Design review of a minibinder against a nuclear transport factor 2 family protein

A tyrosine on one of the target's strands offers its ring to a cluster of nonpolar side chains on the starting binder, with an arginine and a glutamine close by on the same target surface. The target is a nuclear transport factor 2 family protein from Alphaproteobacteria, and the binder is a 71-residue minibinder that meets it mainly through its strands.

Target sequence: MAITVEEVLALGERWCDTLREGGEIAEREAFFLYHPARIYVQESGASMTLEDHHAYHEQFAFQRLELGDFVIAQLSSEPERARAIGSLYWEAHFPEEDGRPPLRATVGEDWIVERMPDGELKFVLWLNTSHHFLPDSAVDRLKLD

Starting binder sequence: SEEAYKEFVELAKRYLQKAKKLKASGEIKDFEIFLLLTEDLEGNVYYRIIVVLKDLDGNYHPFLRVIKIPR

Modelled complex:
């Protein structure tokens, strides 16, 4: 059965909820086909485990995440997979005592997802293709690792 | 450009052949290769190769290569 953009957005929204709600690493691992799960970052040329990603996000007092539009392509040689390309708006505020200005970015997202035998989707590959910081952001370029 | 594409195809073939040899020899359980066209913050476009090798203990090891496409 073809993977719809609505299904991909639903998967992405549930992932975002784990960041908003401070979910456990094991909950986040369940979103991925490969273990240990990794998020790839284009700017650094590196990958992060979910443990590193989780620790990075736990430093913020407040985060806002909004999925943008995604386009989807079915992989003709692998009917249970699709590639989804889109964006994620990310805003993160440090605790007041930290003193740093908030991070505000549009993050490029390039995902490969697979429909599992039970009908659920999992991330096969998660690549952050860009971090496009908004003009009002005073944030350093990201080094995730 | 055509030169960047040819380099990308050549590297992809070499990584595929290497991964196949490792699997056939029993040094890894499995592998997967991802061939992507990606864009960075400045609008530069890249061919990207990500190779995932699944070791005998079930852990994966990524290898990454990037070829910038000239403007």
């Amino acid at each position: 059965m073809a993977i719809t953009v609505e299904e991909v957005l639903a998967l992405g929204e549930r992932w975002c909820d784990t960041l908003r709600e401070g979910g456990e690493i094991a909950e986040r691992e369940a979103f991925f086909l490969y273990h240990p799960a990794r998020i790839y970052v284009q700017e650094s040329g590196a990958s992060m485990t979910l443990e590193d990603h989780h620790a990075y996000h736990e430093q913020f007092a407040f985060q806002r995440l909004e999925l943008g539009d995604f386009v989807i392509a079915q992989l003709s040689s692998e009917p249970e997979r699709a590639r989804a390309i889109g964006s994620l708006y990310w805003e993160a505020h440090f605790p007041e005592e930290d003193g740093r200005p908030p991070l505000r970015a549009t993050v490029g997202e390039d995902w490969i997802v697979e429909r599992m035998p039970d009908g659920e989707l999992k991330f096969v590959l998660w690549l952050n293709t860009s971090h496009h910081f908004l003009p009002d952001s005073a944030v350093d370029r990201l080094k995730l690792d | 450009s055509e030169e960047a594409y040819k380099e990308f195809v050549e590297l992809a073939k070499r990584y595929l052949q290497k991964a196949k040899k490792l699997k056939a020899s029993g040094e890894i359980k499995d592998f997967e290769i991802f061939l992507l066209l990606t864009e960075d913050l400045e609008g530069n476009v890249y061919y990207r190769i990500i190779v995932v090798l699944k070791d005998l203990d079930g852990n994966y090891h990524p290898f990454l290569r990037v070829i910038k496409i000239p403007r």

Every structure and every effect on binding here is a computed prediction, plausible perhaps, but never measured. Each candidate is made from the current lead and compared with it, beginning with the starting design.

The first candidate changes binder lysine 54 to threonine, and the predicted effect on binding is negative. Lys54, on the second strand, has no steady contact with the target, yet with threonine the binder cannot be placed with confidence. The contacts do not explain this loss.

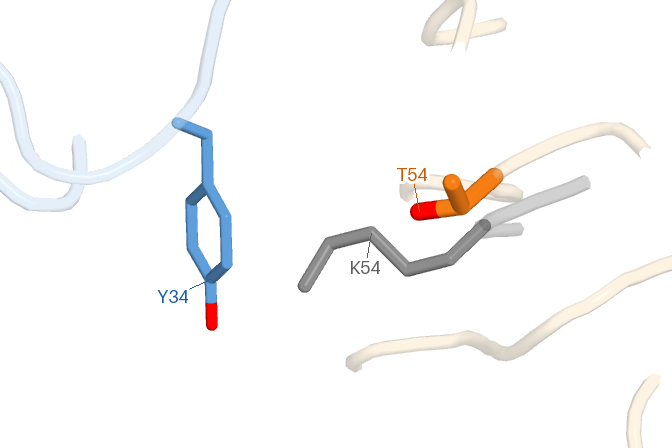
Lysine 54 to threonine near target Tyr34, with the old side chain in gray, the new one in orange and target residues in blue. These views use one predicted model apiece and draw its polar contacts as dashes; the text follows the consensus of the predictions, so the two can differ.

For the candidate with glutamate 32 to phenylalanine, the predicted verdict is an impaired binder. Glu32, on the first strand, hydrogen bonds to target Tyr34 and forms a salt bridge with target Arg81, despite the like charge of target Glu78 nearby. Phenylalanine can make neither bond, which may be why no reliable pose emerges.

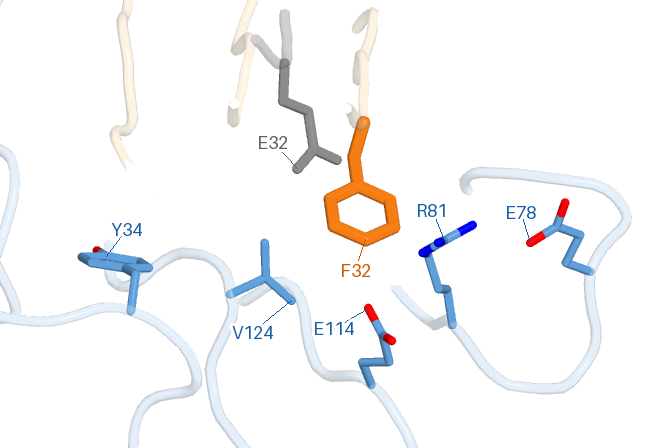
Glutamate 32 to phenylalanine, with target Tyr34, Glu78 and Arg81.

Here leucine 36 to glutamine is examined, and modelled binding is diminished by it. Leu36, on the first strand, only grazes target Arg83 and Leu125, but the glutamine variant has no dependable placement. Such light contacts explain little, though the leucine may help hold the binder's own structure.

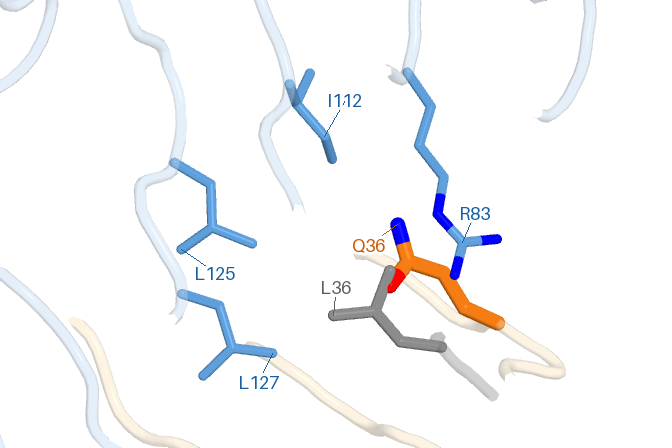
Leucine 36 to glutamine, with target Arg83, Ile112, Leu125 and Leu127.

The computed effect of leucine 41 to isoleucine on binding is negative. Leu41 sits in the loop after the first strand and rests against target Ser130 and His132. Isoleucine is similarly hydrophobic but branches closer to the backbone, and it leaves the docking uncertain, which suggests that shape matters here.

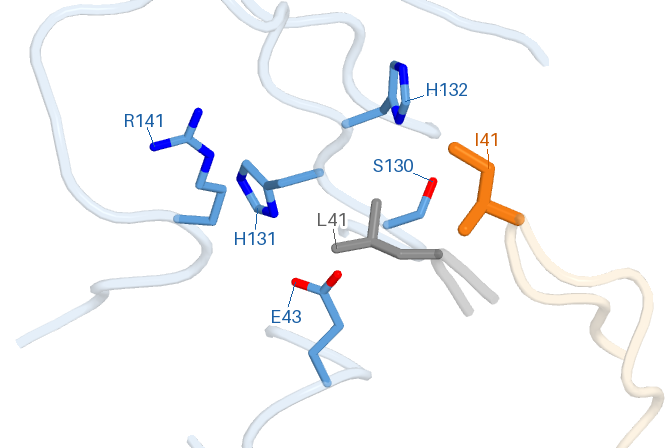
Leucine 41 to isoleucine, with target Ser130, His131 and His132.

Another candidate takes leucine 41 to asparagine, and the prediction is an impaired binder. A polar amide replaces the hydrocarbon that lies against target Ser130 and His132, and no clear pose results. Taken with the isoleucine result, this suggests a need for both leucine's shape and its nonpolar surface.

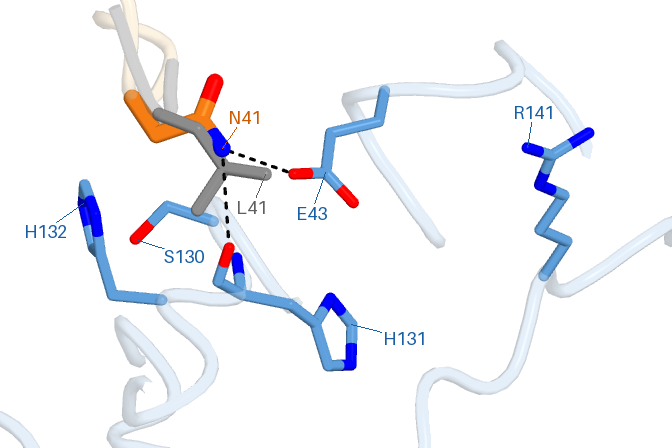
Leucine 41 to asparagine, with target Ser130, His131 and His132.

With proline 62 to aspartate, predicted binding is greatly enhanced. Pro62, on the third strand, lies against target Arg38 and Tyr40. Aspartate keeps that packing and adds a salt bridge to Arg38 and hydrogen bonds to target Tyr40 and Ser47. Elsewhere, binder Asp40 meets target Thr129, binder Val52 meets target Tyr34, and the backbone of binder Tyr60 hydrogen bonds to target Arg38.

A carboxylate suits this patch of positive charge and hydroxyl groups, and removing proline may also let the strand take a more regular shape. The edit is carried forward, and this candidate becomes the current lead.

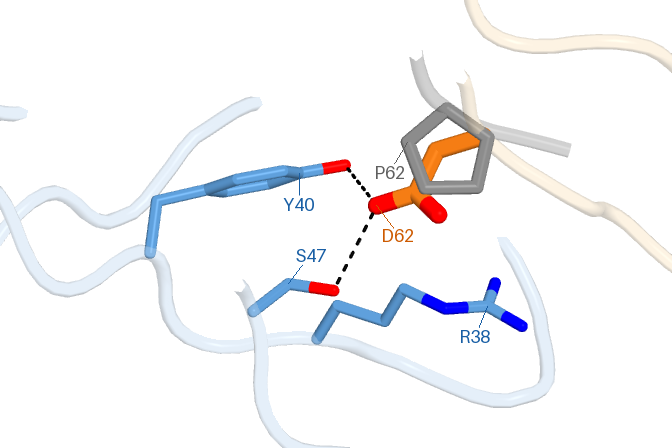
Proline 62 to aspartate, with target Arg38, Tyr40 and Ser47.

The expected effect of arginine 48 to asparagine on binding is positive. Arg48, on the second strand, hydrogen bonds to target Gln42 and leans on both Gln42 and Leu127, while asparagine keeps only the hydrogen bond. Binder Asp40 takes over from Leu41 in packing against target Ser130, binder Val66 reaches target Gln42, and binder Thr38 loses touch with target Leu127. A compact, neutral amide may satisfy Gln42 while letting the surfaces settle together more easily. Asn48 joins Asp62 in the current lead.

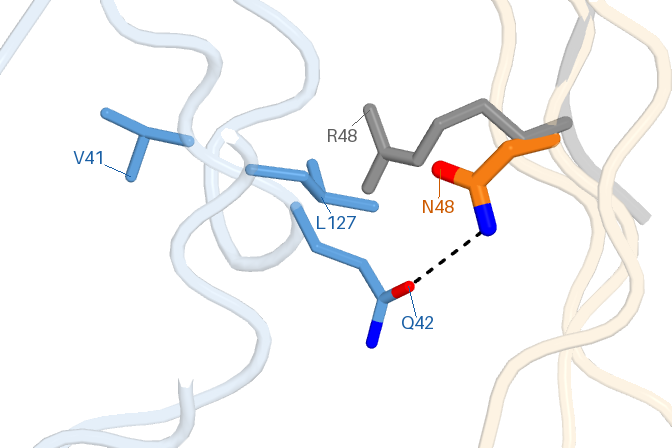
Arginine 48 to asparagine, with target Val41, Gln42 and Leu127.

For isoleucine 50 to tyrosine, the modelled verdict is an impaired binder. Ile50, on the second strand, sits against target Tyr40 and Leu125. Tyrosine retains these contacts and adds a hydrogen bond to the backbone of target Val124, but its neighbours rearrange. Among other shifts, binder Phe34 trades target Leu125 for Arg81, and binder Leu41 trades target Val107 for Ser130. The larger ring probably disturbs the surrounding fit by more than its new bond repays.

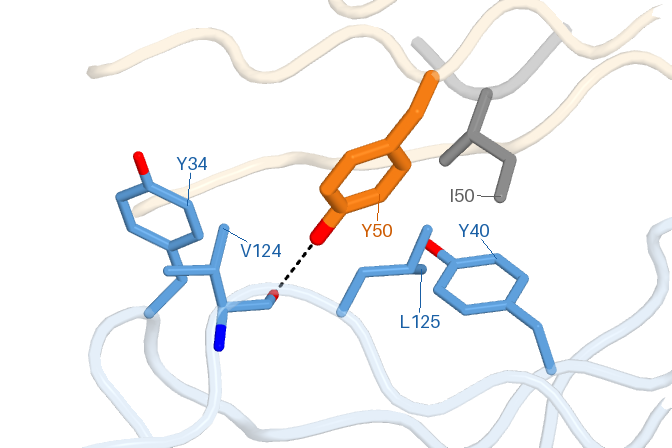
Isoleucine 50 to tyrosine, with target Tyr34, Tyr40, Val124 and Leu125.

Next, threonine 38 to histidine is examined, and computed binding is sharply diminished. Thr38, on the first strand, hydrogen bonds to target Gln42. Histidine gives up that bond and lies against target Thr129 instead, while binder Asp40 loses target Thr129 and Ser130, and binder Leu41 loses target Thr106. The ring appears both to remove a useful bond and to displace the adjoining loop.

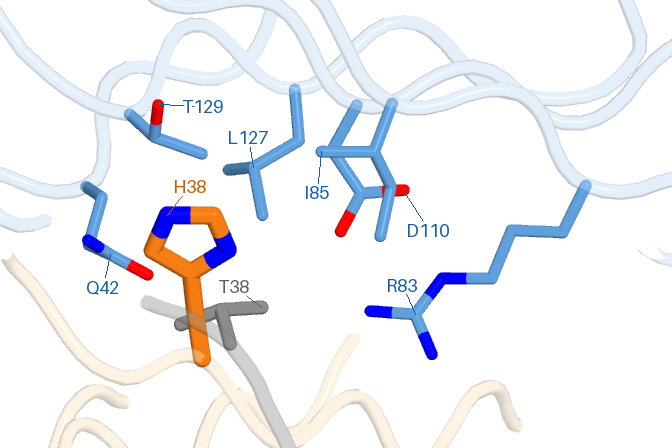
Threonine 38 to histidine, with target Gln42, Leu127 and Thr129.

The predicted effect of glutamate 39 to threonine on binding is roughly neutral. Either side chain at this first-strand position only brushes target Thr129, so the change in charge and length seems to matter little. The current lead keeps Glu39.

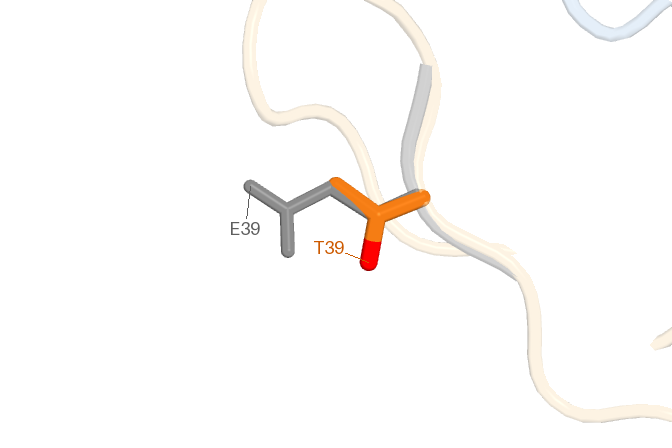
Glutamate 39 to threonine, with no target residue near enough to be drawn.

Leucine 41 to isoleucine is now made alongside Asp62 and Asn48, and the computed verdict is an impaired binder. In the current lead, Leu41 lies across target Thr106, Val107 and Gly108, and its backbone hydrogen bonds to target Ser130. Isoleucine exchanges all of this for contact with target His132, and binder Asp40 comes away from target Thr129 and Ser130. Branching near the backbone again seems a poor fit for this loop.

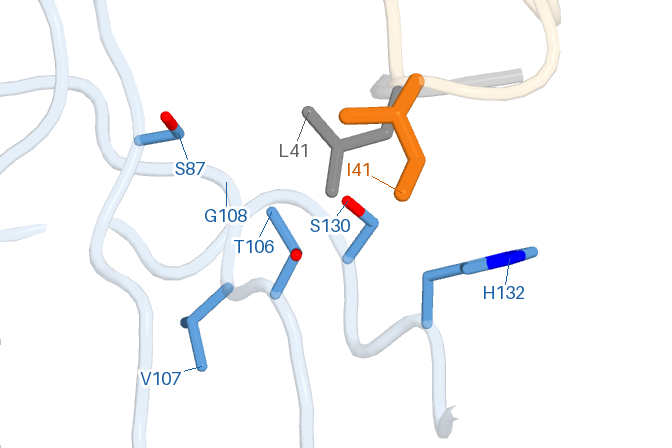
Leucine 41 to isoleucine, with target Thr106, Val107, Gly108, Ser130 and His132.

With aspartate 62 to leucine, predicted binding is greatly diminished. Leucine still rests on target Arg38 and Tyr40, but the salt bridge to Arg38 and the hydrogen bond to target Ser47 disappear, and binder Leu64 loses target Ala46. Since proline and leucine both pack here and both fare far worse than aspartate, its advantage probably comes from its polar bonds more than from the removal of proline.

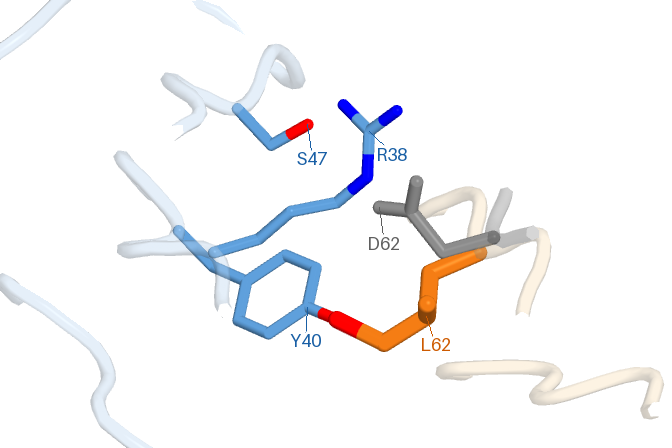
Aspartate 62 to leucine, with target Arg38, Tyr40 and Ser47.

The modelled effect of asparagine 48 to lysine on binding is strongly negative. A long, charged side chain replaces the amide that hydrogen bonds to target Gln42, and the binder has no trustworthy placement. Arginine does hold a pose at this position, so positive charge alone is an unlikely cause. Lysine may simply be less able to present a well-aligned partner to Gln42.

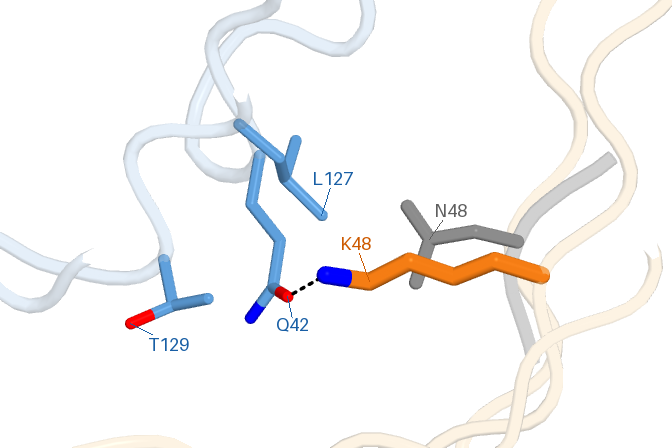
Asparagine 48 to lysine, with target Gln42, Leu127 and Thr129.

For tyrosine 60 to histidine, the predicted verdict is an improved binder. Tyr60, on the third strand, nestles against target Tyr34 and His35, and its backbone hydrogen bonds to the His35 backbone and to target Arg38. Histidine preserves all of this and adds a bond from its side chain to the His35 backbone. Binder Val66 moves from target Gln42 to Gly45, and binder Phe34 loses target Leu125. The added bond, made possible by a nitrogen in the smaller ring, is the likeliest source of the gain. His60 is carried into the current lead.

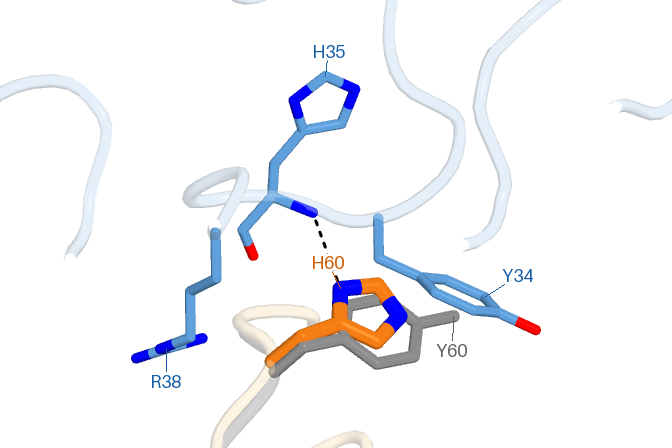
Tyrosine 60 to histidine, with target Tyr34, His35 and Arg38.

Here glutamate 32 to arginine is examined, and expected binding is greatly diminished. Arginine touches target Tyr34 but loses the hydrogen bond to it and the salt bridge with target Arg81. Binder Val52 and His60 also lose Tyr34, and His60 loses its backbone pairing with target His35. Although target Glu78 might seem to invite a positive charge, this result and the phenylalanine one suggest that the bonds to Arg81 and Tyr34 matter more.

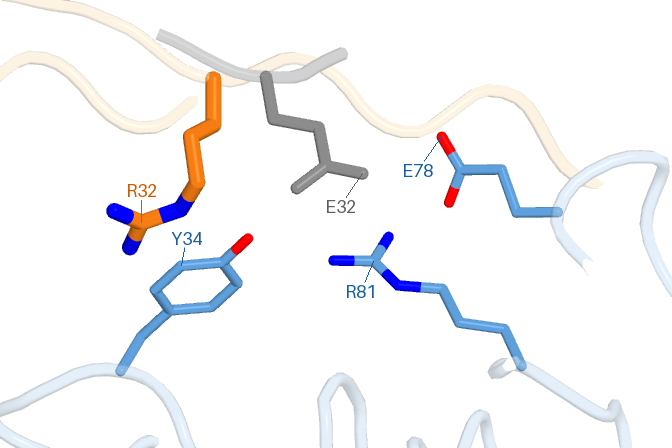
Glutamate 32 to arginine, with target Tyr34, Glu78 and Arg81.

The computed effect of asparagine 48 to glutamate on binding is strongly negative. Asn48 hydrogen bonds to target Gln42, whereas the glutamate variant yields no credible pose from which to read contacts. Arginine, lysine and glutamate all trail asparagine, which suggests that a short, neutral side chain fits better than a longer one of either charge.

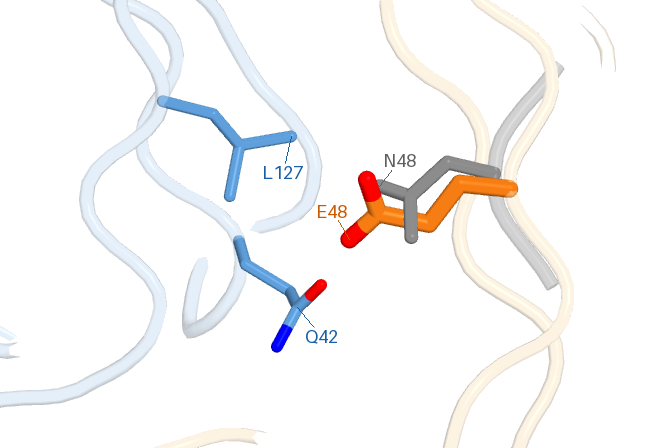
Asparagine 48 to glutamate, laid onto the earlier design's pose, with target Gln42 and Leu127.

The best design overall combines proline 62 to aspartate, arginine 48 to asparagine and tyrosine 60 to histidine. It is predicted to bind far better than the starting design, and its interface is modelled with confidence.

Final binder sequence: SEEAYKEFVELAKRYLQKAKKLKASGEIKDFEIFLLLTEDLEGNVYYNIIVVLKDLDGNHHDFLRVIKIPR

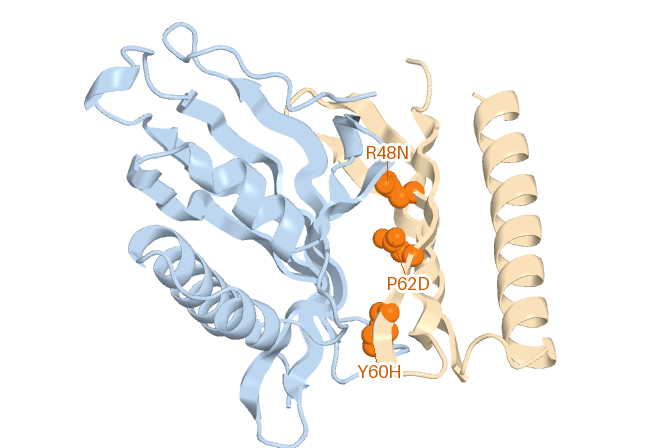
The whole final complex, with the target in pale blue, the binder in pale orange and the side chains that differ from the start as orange spheres.

Against this target, the predictions favor well-matched polar groups around a nonpolar centre. On the binder, that means aspartate at 62 for target Arg38, Tyr40 and Ser47, glutamate at 32 for target Arg81 and Tyr34, and histidine at 60 for the backbone of target His35. Target Gln42 is best served by small, neutral partners, asparagine at 48 and threonine at 38. For packing, they favor isoleucine at 50 against target Tyr40 and Leu125, and leucine at 41 across target Thr106 to Gly108. Binder Phe34, Val52 and Leu64 add nonpolar contact, though no edit tests them.

The predictions argue against replacing the acids at 32 and 62, putting rings at 38 or 50, placing long, charged side chains at 48, or using isoleucine or asparagine at 41. They also favor keeping Leu36 and Lys54, so a binder residue with little target contact should not be assumed free to change.